Mutating a minibinder against a bacterial SCP2 domain-containing protein

The target was a bacterial SCP2 domain-containing protein, with the sequence: MPVFESQAKMYEVLGTLFNLLADDATVGPKFNAEKINLQFIINDPDGEIWLLNGDPKPTVKLGDQGDKADVQMWIAGDDCHDFWLKKLNLPVALAKKKVSAKGPMAKVLALLPLLNPAYAAYPGIAKDNGLPV

The starting minibinder was: ESLLEEYIFQQPDPEARRVERRFLRFLRRKPDPNEATVRRVLRRARRLRRRHPKAAEFFDEIIEMAEQQLPQ

Predicted structure:
């Protein structure tokens, strides 16, 4: 059974997570400094989550925006859940294609340090939404 | 595939490219993500970085990715 039973459930959980990053006083400005728009493309269930740079802070958008993404990430819903629980070894997951990424390599790697607050928050968000932790 | 393989494809030095490809095969053989596996990846990446300076950019990226996934 998929961890996210529906797109709506996935958007509720991951939207909360991404808004936490966008609102973070350290993460928000550092993300904006990269001058990029990030698109997470998820399957099972299908969905897209965008993090758009801009003033006064990044904006989270759910679903296709018709925008141009500078960095794209592809991941299945179950793997996405495992990723935020830190159950994926990222170099291994990339090598095995559980996670795929496209975009300027330097920009992709610059985003990795920004994820720590999300790693810290996700288990609680997932538990509060009835997801396995 | 796309990120790591693209990086390897763009490596101009043949010996460095062979080392990077061998490491990619090593990553593909790892069974599961756990702290011991992450530390094993780091140890090998750091050793190869020292021995093959022309591959340093590739291994620096691997090291950064793996360090982000360690607890504390």
């Amino acid at each position: 059974m998929p961890v996210f039973e529906s797109q709506a459930k996935m958007y509720e959980v991951l939207g909360t997570l991404f808004n936490l990053l966008a609102d973070d006083a350290t993460v928000g400005p550092k993300f904006n400094a990269e001058k990029i728009n990030l698109q997470f493309i998820i399957n099972d269930p299908d969905g897209e989550i965008w993090l758009l740079n801009g003033d006064p802070k990044p904006t989270v958008k759910l679903g296709d925006q018709g925008d141009k993404a500078d960095v794209q990430m592809w991941i299945a819903g179950d793997d996405c859940h495992d990723f935020w629980l830190k159950k994926l070894n990222l170099p291994v997951a990339l090598a095995k294609k559980k996670v795929s990424a496209k975009g300027p390599m330097a920009k992709v790697l610059a985003l990795l340090p920004l994820l720590n607050p999300a790693y810290a928050a996700y288990p609680g968000i997932a538990k509060d939404n009835g997801l396995p932790v | 595939e796309s990120l790591l393989e693209e990086y390897i494809f763009q490596q101009p030095d043949p010996e460095a490219r062979r080392v990077e490809r061998r490491f990619l095969r090593f990553l593909r053989r790892k069974p599961d993500p756990n702290e011991a596996t992450v530390r094993r990846v780091l140890r090998r990446a750091r050793r190869l970085r020292r021995r093959h300076p022309k591959a340093a950019e590739f291994f620096d990226e691997i090291i950064e990715m793996a360090e982000q996934q360690l607890p504390q």

Every structure and outcome below reflects how a prediction model saw the interface, and none was measured in a laboratory.

The first trial, Arg28His in the binder's second helix, was predicted to be harmful and was dropped. Neither the starting design nor the variant could be placed reliably on the target, so contacts offered no explanation.

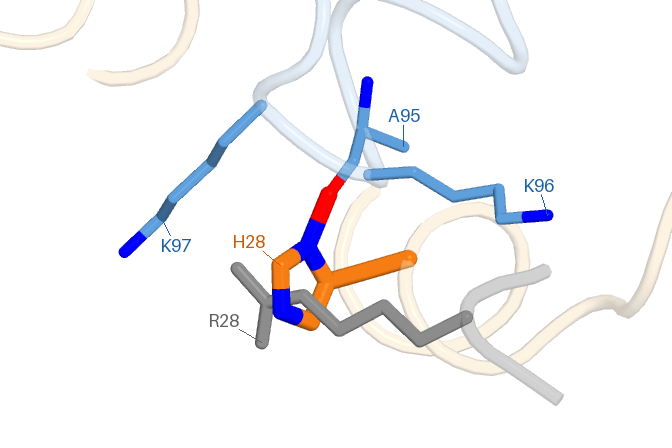
Arg28His, with the old side chain in gray, the new one in orange, and target residues Ala95, Lys96 and Lys97 in blue. Throughout, dashed lines are the polar contacts of just the one model drawn; the discussion ignores those that don't recur across predictions.

Tyr7Trp in the first helix, Leu27Tyr in the second and Pro31Tyr in the following loop were tried together, and the calculation disfavored them. The binder's position stayed uncertain, no single mutation could be blamed, and the starting design was retained.

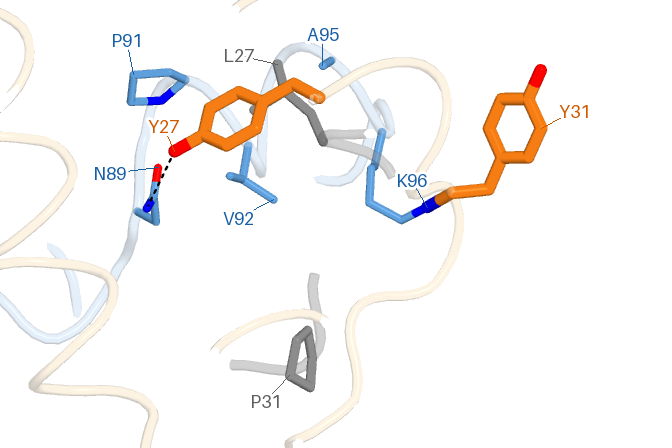
Leu27Tyr and Pro31Tyr, with target residues Asn89, Pro91, Val92, Ala95 and Lys96.

Leu3Phe in the first helix, Asn34Gly in the loop and Glu61Ala in the fourth helix were together expected to enhance affinity greatly. The binder now took up a well-defined position. Phe3 lay against target Leu94, Ala101, Met105 and Val108, Ala61 met target Leu109, and Gly34 only grazed target Lys87. A larger nonpolar side chain and the removal of a charge could both suit this hydrophobic surface, although their contributions were not separated. All three mutations were carried forward.

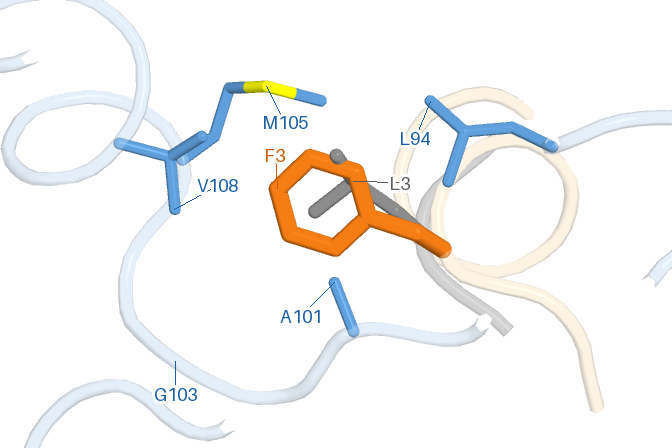
Leu3Phe, with target residues Leu94, Ala101, Met105 and Val108.

Leu4Ala, in the first helix, was predicted to be strongly deleterious and was discarded. Leu4 had rested against target Leu94 and Ala95, and with alanine there the binder could no longer be placed with confidence. A methyl group was probably too short to cover this nonpolar patch.

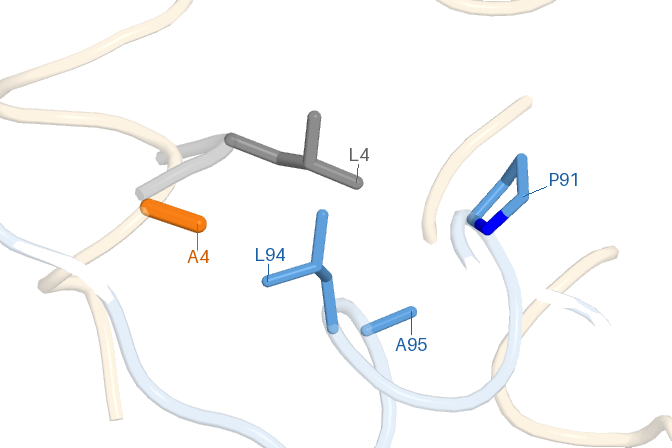
Leu4Ala, laid onto the earlier design's pose, with target residues Pro91, Leu94 and Ala95.

Thr37Ala, in the third helix, was predicted to be helpful and joined the best design so far. Both side chains merely brushed target Asn89, so the local contact did not explain the gain. Elsewhere, binder Val41 came against target Pro91 while binder Met65 left target Leu112, suggesting that the helices had settled a little differently.

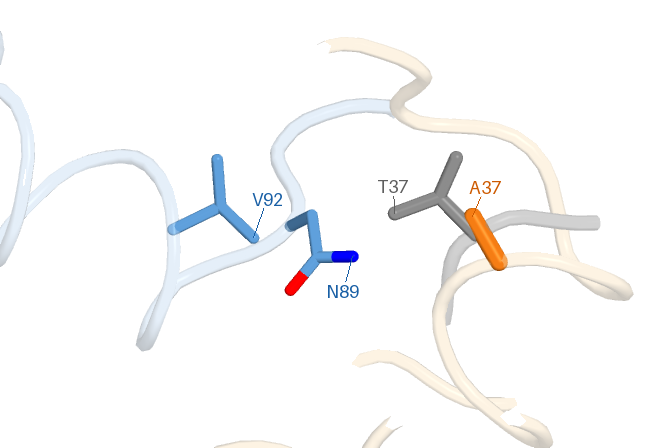
Thr37Ala, with target residues Asn89 and Val92.

The loop mutation Pro33Arg was strongly favored by the calculation and was kept. Proline had made only glancing contact with target Lys87 and Asn89. Arginine formed salt bridges with target Asp79 and Asp82 and lay against Asp82 and Leu88, while the backbone of binder Pro31 gained a hydrogen bond to target Asn89. Pairing with the acidic patch apparently outweighed both the nearby positive charge of target Lys98 and the loss of packing between binder Gln68 and target Tyr119.

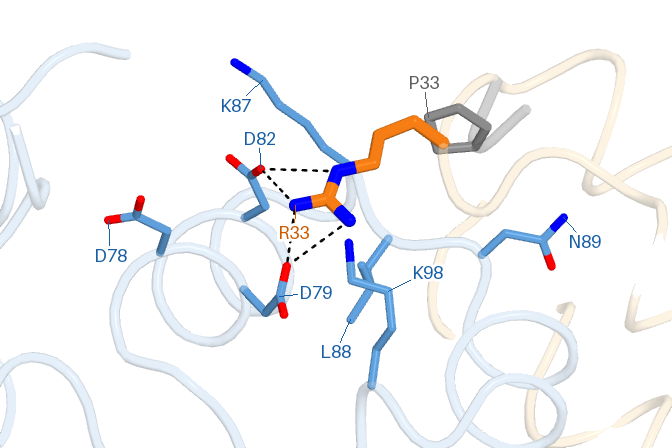
Pro33Arg, with target residues Asp79, Asp82, Leu88 and Lys98.

Gln68Ile, in the fourth helix, was predicted to be neutral and was not adopted. Glutamine had hydrogen-bonded to the target's Tyr119 and Leu112 backbone. Isoleucine kept the packing against Leu112 and added packing against target Phe83 and Tyr119, while binder Gln69 lost its bond to the backbone of target Lys87. Nonpolar contact seemed to compensate for the missing hydrogen bonds.

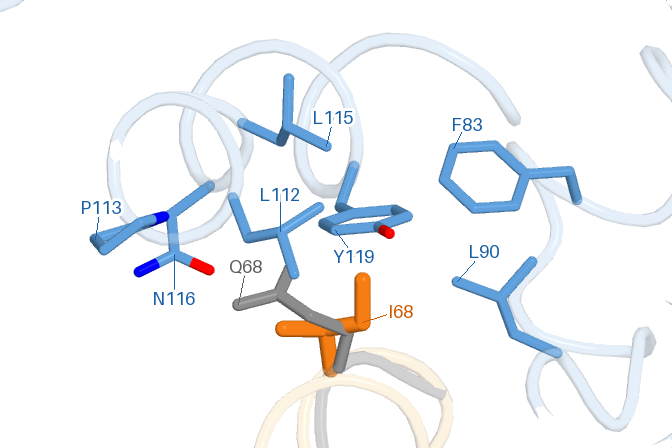
Gln68Ile, with target residues Phe83, Leu112 and Tyr119.

Arg28Ala was expected to reduce affinity, so arginine stayed. It had leaned on target Ala95 and hydrogen-bonded to that residue's backbone, whereas alanine offered only a bond from its own backbone to target Lys96. Binder Lys30 and Asp32 gained packing, but binder Leu4 parted from target Ala95, binder Val41 from target Pro91, and binder Gln69 from the backbone of target Phe83. Shortening the side chain may have shifted the wider interface.

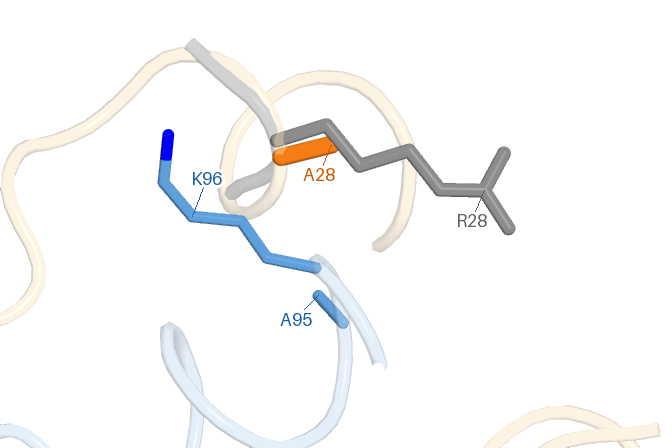
Arg28Ala, with target residues Ala95 and Lys96.

Glu6Met, in the first helix, was predicted to be harmless but was not retained. Glutamate had scarcely reached target Met105, and methionine found no lasting contact, as might be expected at the rim of an interface.

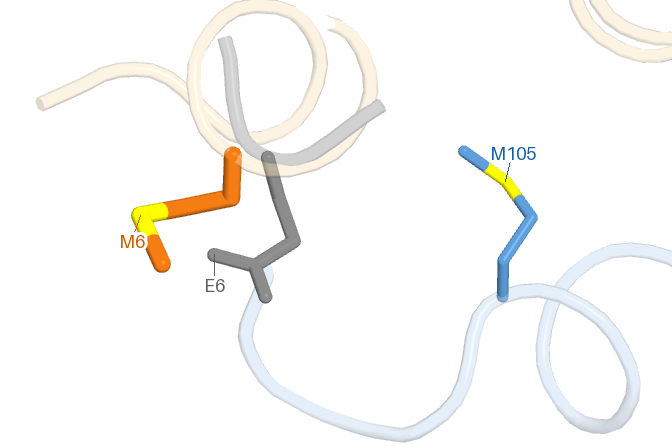
Glu6Met, with target residue Met105.

The next trial, Arg33Ile, was disfavored by the calculation and set aside. Isoleucine still lay against target Asp82 and Leu88 but could not form the salt bridges. Binder Gly34 gained a backbone hydrogen bond with target Lys87, and binder Gln68 lost its bond to target Leu112. The comparison suggested that arginine's charge mattered beyond its packing.

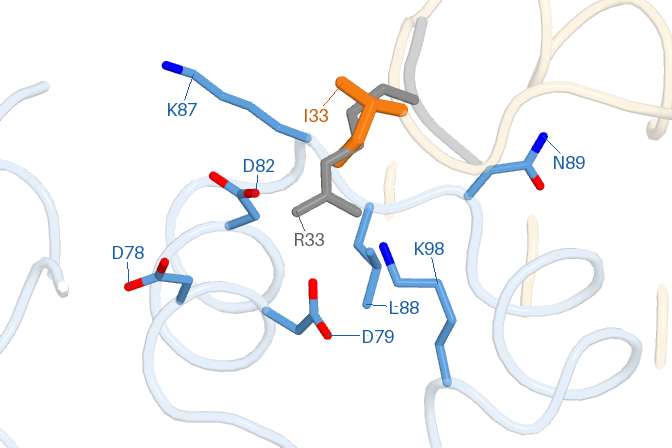
Arg33Ile, with target residues Asp79, Asp82 and Leu88.

Glu5Met, Glu6Tyr and Arg33Leu were predicted to be harmful in combination, and none was kept. Met5 lost glutamate's faint contact with target Lys97, Tyr6 settled against target Met105, and Leu33 met target Asp82, Lys87 and Leu88. Binder Ser2 gained a hydrogen bond to the backbone of target Leu94, but the arginine's salt bridges vanished and binder Asp32 sat near the like-charged target Asp79. Poorer charge matching was a plausible cause, though the trial did not isolate it.

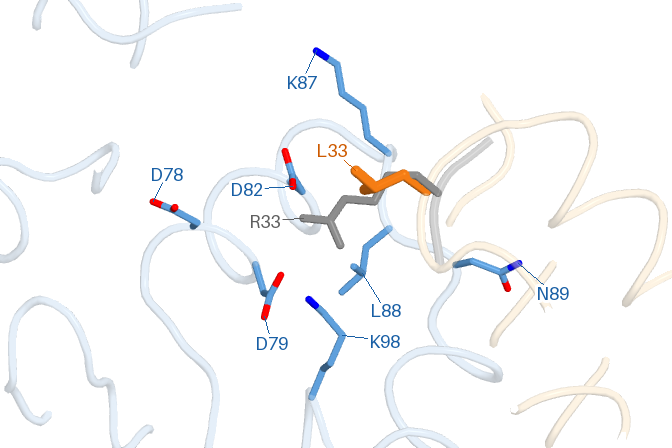
Arg33Leu, with target residues Asp79, Asp82, Lys87 and Leu88.

Phe3Pro was expected to leave affinity about the same, and phenylalanine remained. Proline preserved contact with target Ala101 and Met105 and exchanged Val108 for Leu94. Target Lys97 lost its packing with binder Ser2 but gained a salt bridge with binder Glu5. Proline is often tolerated in the first turn of a helix, and its small nonpolar ring apparently sufficed here.

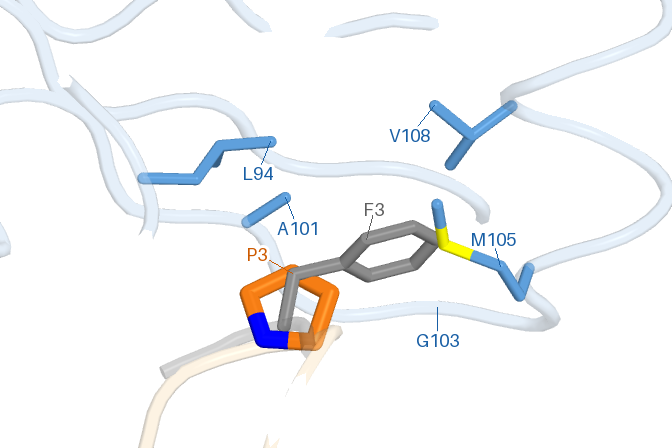
Phe3Pro, with target residues Leu94, Ala101, Met105 and Val108.

Phe3Glu, Glu6Gln and Arg33Trp, made together, were predicted to be highly deleterious and were rejected. The binder no longer had a dependable position on the target. Putting a charge on the hydrophobic patch and removing the arginine from the acidic one could each have contributed.

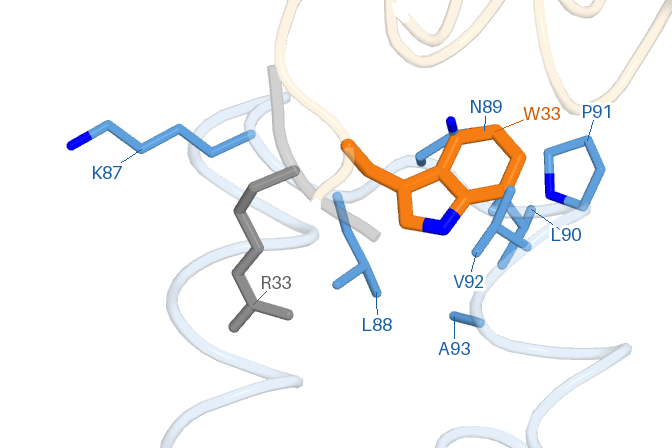
Arg33Trp, laid onto the earlier design's pose, with target residues Lys87, Leu88 and Asn89.

Arg28His was tried again, now on the best design so far, and was predicted to be neutral. Histidine reproduced both the packing against target Ala95 and the hydrogen bond to its backbone, which may explain why it was tolerated where alanine was not. Since the same mutation had been disfavored in the starting design, its effect appeared to depend on context. Arginine was retained.

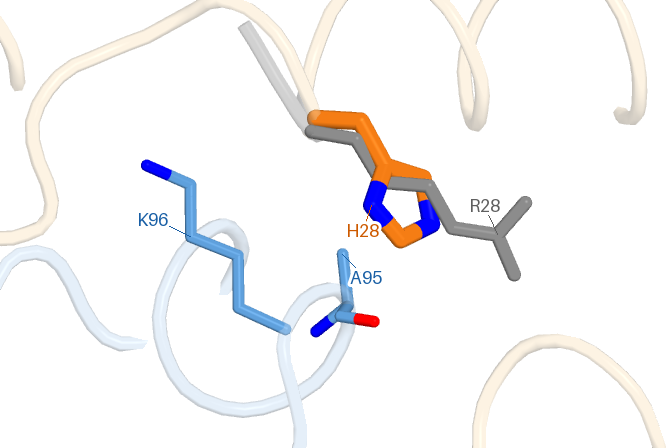
Arg28His, with target residues Ala95 and Lys96.

Glu64Trp, in the fourth helix, was expected to reduce affinity and was dropped. Glutamate had rested on target Leu112, while tryptophan also covered Leu109 and Pro113, and binder Met65 regained contact with Leu112. However, binder Gln68 and Gln69 lost hydrogen bonds to the target backbone at Leu112 and Phe83, respectively, and Gln69 no longer lay against target Lys86. The bulky ring may have displaced the end of the helix.

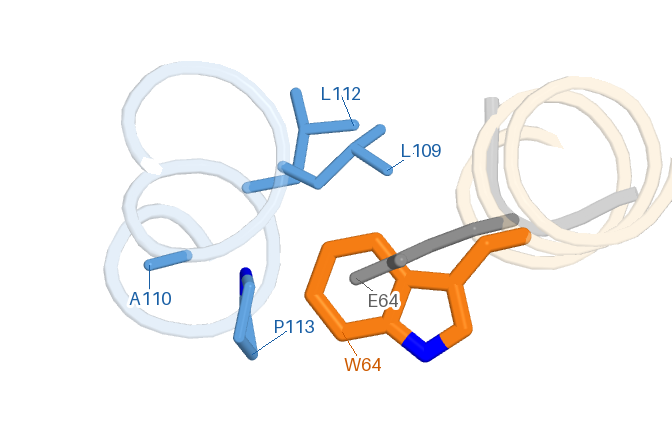
Glu64Trp, with target residues Leu109, Leu112 and Pro113.

Glu6Arg was neither favored nor disfavored by the calculation and was not carried forward. Where glutamate had only skimmed target Met105, arginine hydrogen-bonded to the backbone of target Ala101 and Gly103. Such bonds at an exposed edge compete with water, which may be why they added little.

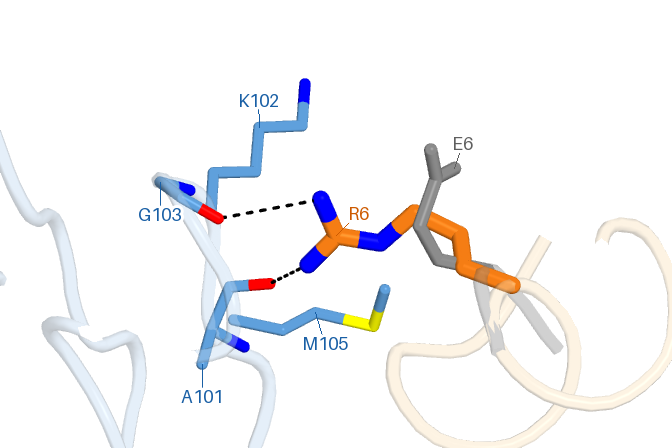
Glu6Arg, with target residues Ala101, Gly103 and Met105.

The loop mutation Asp32Val was predicted to be harmless, and aspartate stayed. Both residues shared a backbone hydrogen bond with target Asn89. Valine gave up the salt bridge to target Lys98 and contact with Val92, lying instead against target Leu88, Lys96 and Lys98. Binder Pro31 lost its bond to Asn89, binder Lys30 reached Val92, and binder Arg33 drew away from Leu88 and the repelling Lys98. These gains and losses seemed to cancel.

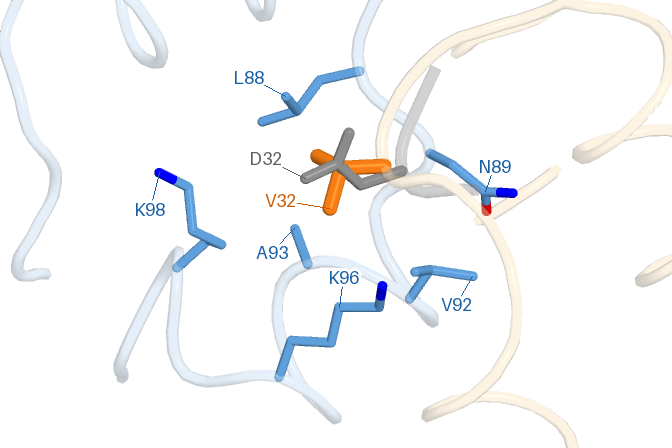
Asp32Val, with target residues Leu88, Asn89, Val92, Lys96 and Lys98.

The best design overall carried Leu3Phe, Pro33Arg, Asn34Gly, Thr37Ala and Glu61Ala. It had a confidently modelled interface and was strongly favored over the start. Its sequence was: ESFLEEYIFQQPDPEARRVERRFLRFLRRKPDRGEAAVRRVLRRARRLRRRHPKAAEFFDAIIEMAEQQLPQ

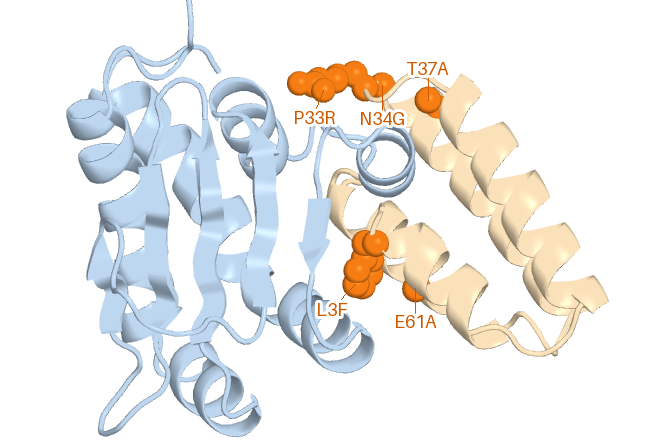
The final complex, with the target in pale blue, the binder in pale orange, and side chains that differ from the start as orange spheres.

Against this target, the predictions favored nonpolar side chains at binder positions 3 and 4, covering the surface around target Leu94, Ala95, Ala101 and Met105. Phenylalanine or proline served at position 3, while position 4 needed more than alanine. Binder Ala61 against target Leu109 fitted the same pattern, although it was never tested alone. The calculation also preferred alanine to threonine at position 37, and arginine at position 33 to pair with target Asp79 and Asp82. At position 28 it accepted arginine or histidine, both able to reach the backbone of target Ala95 once the interface had formed.

The changes to avoid, by these predictions, were trimming position 4 or 28 to alanine, exchanging Arg33 for a hydrophobic residue, and placing tryptophan at position 64, where added packing came at the expense of hydrogen bonds from binder Gln68 and Gln69. Binder positions 6, 32 and 68 tolerated the single mutations tried, but new contacts there brought no predicted gain in affinity.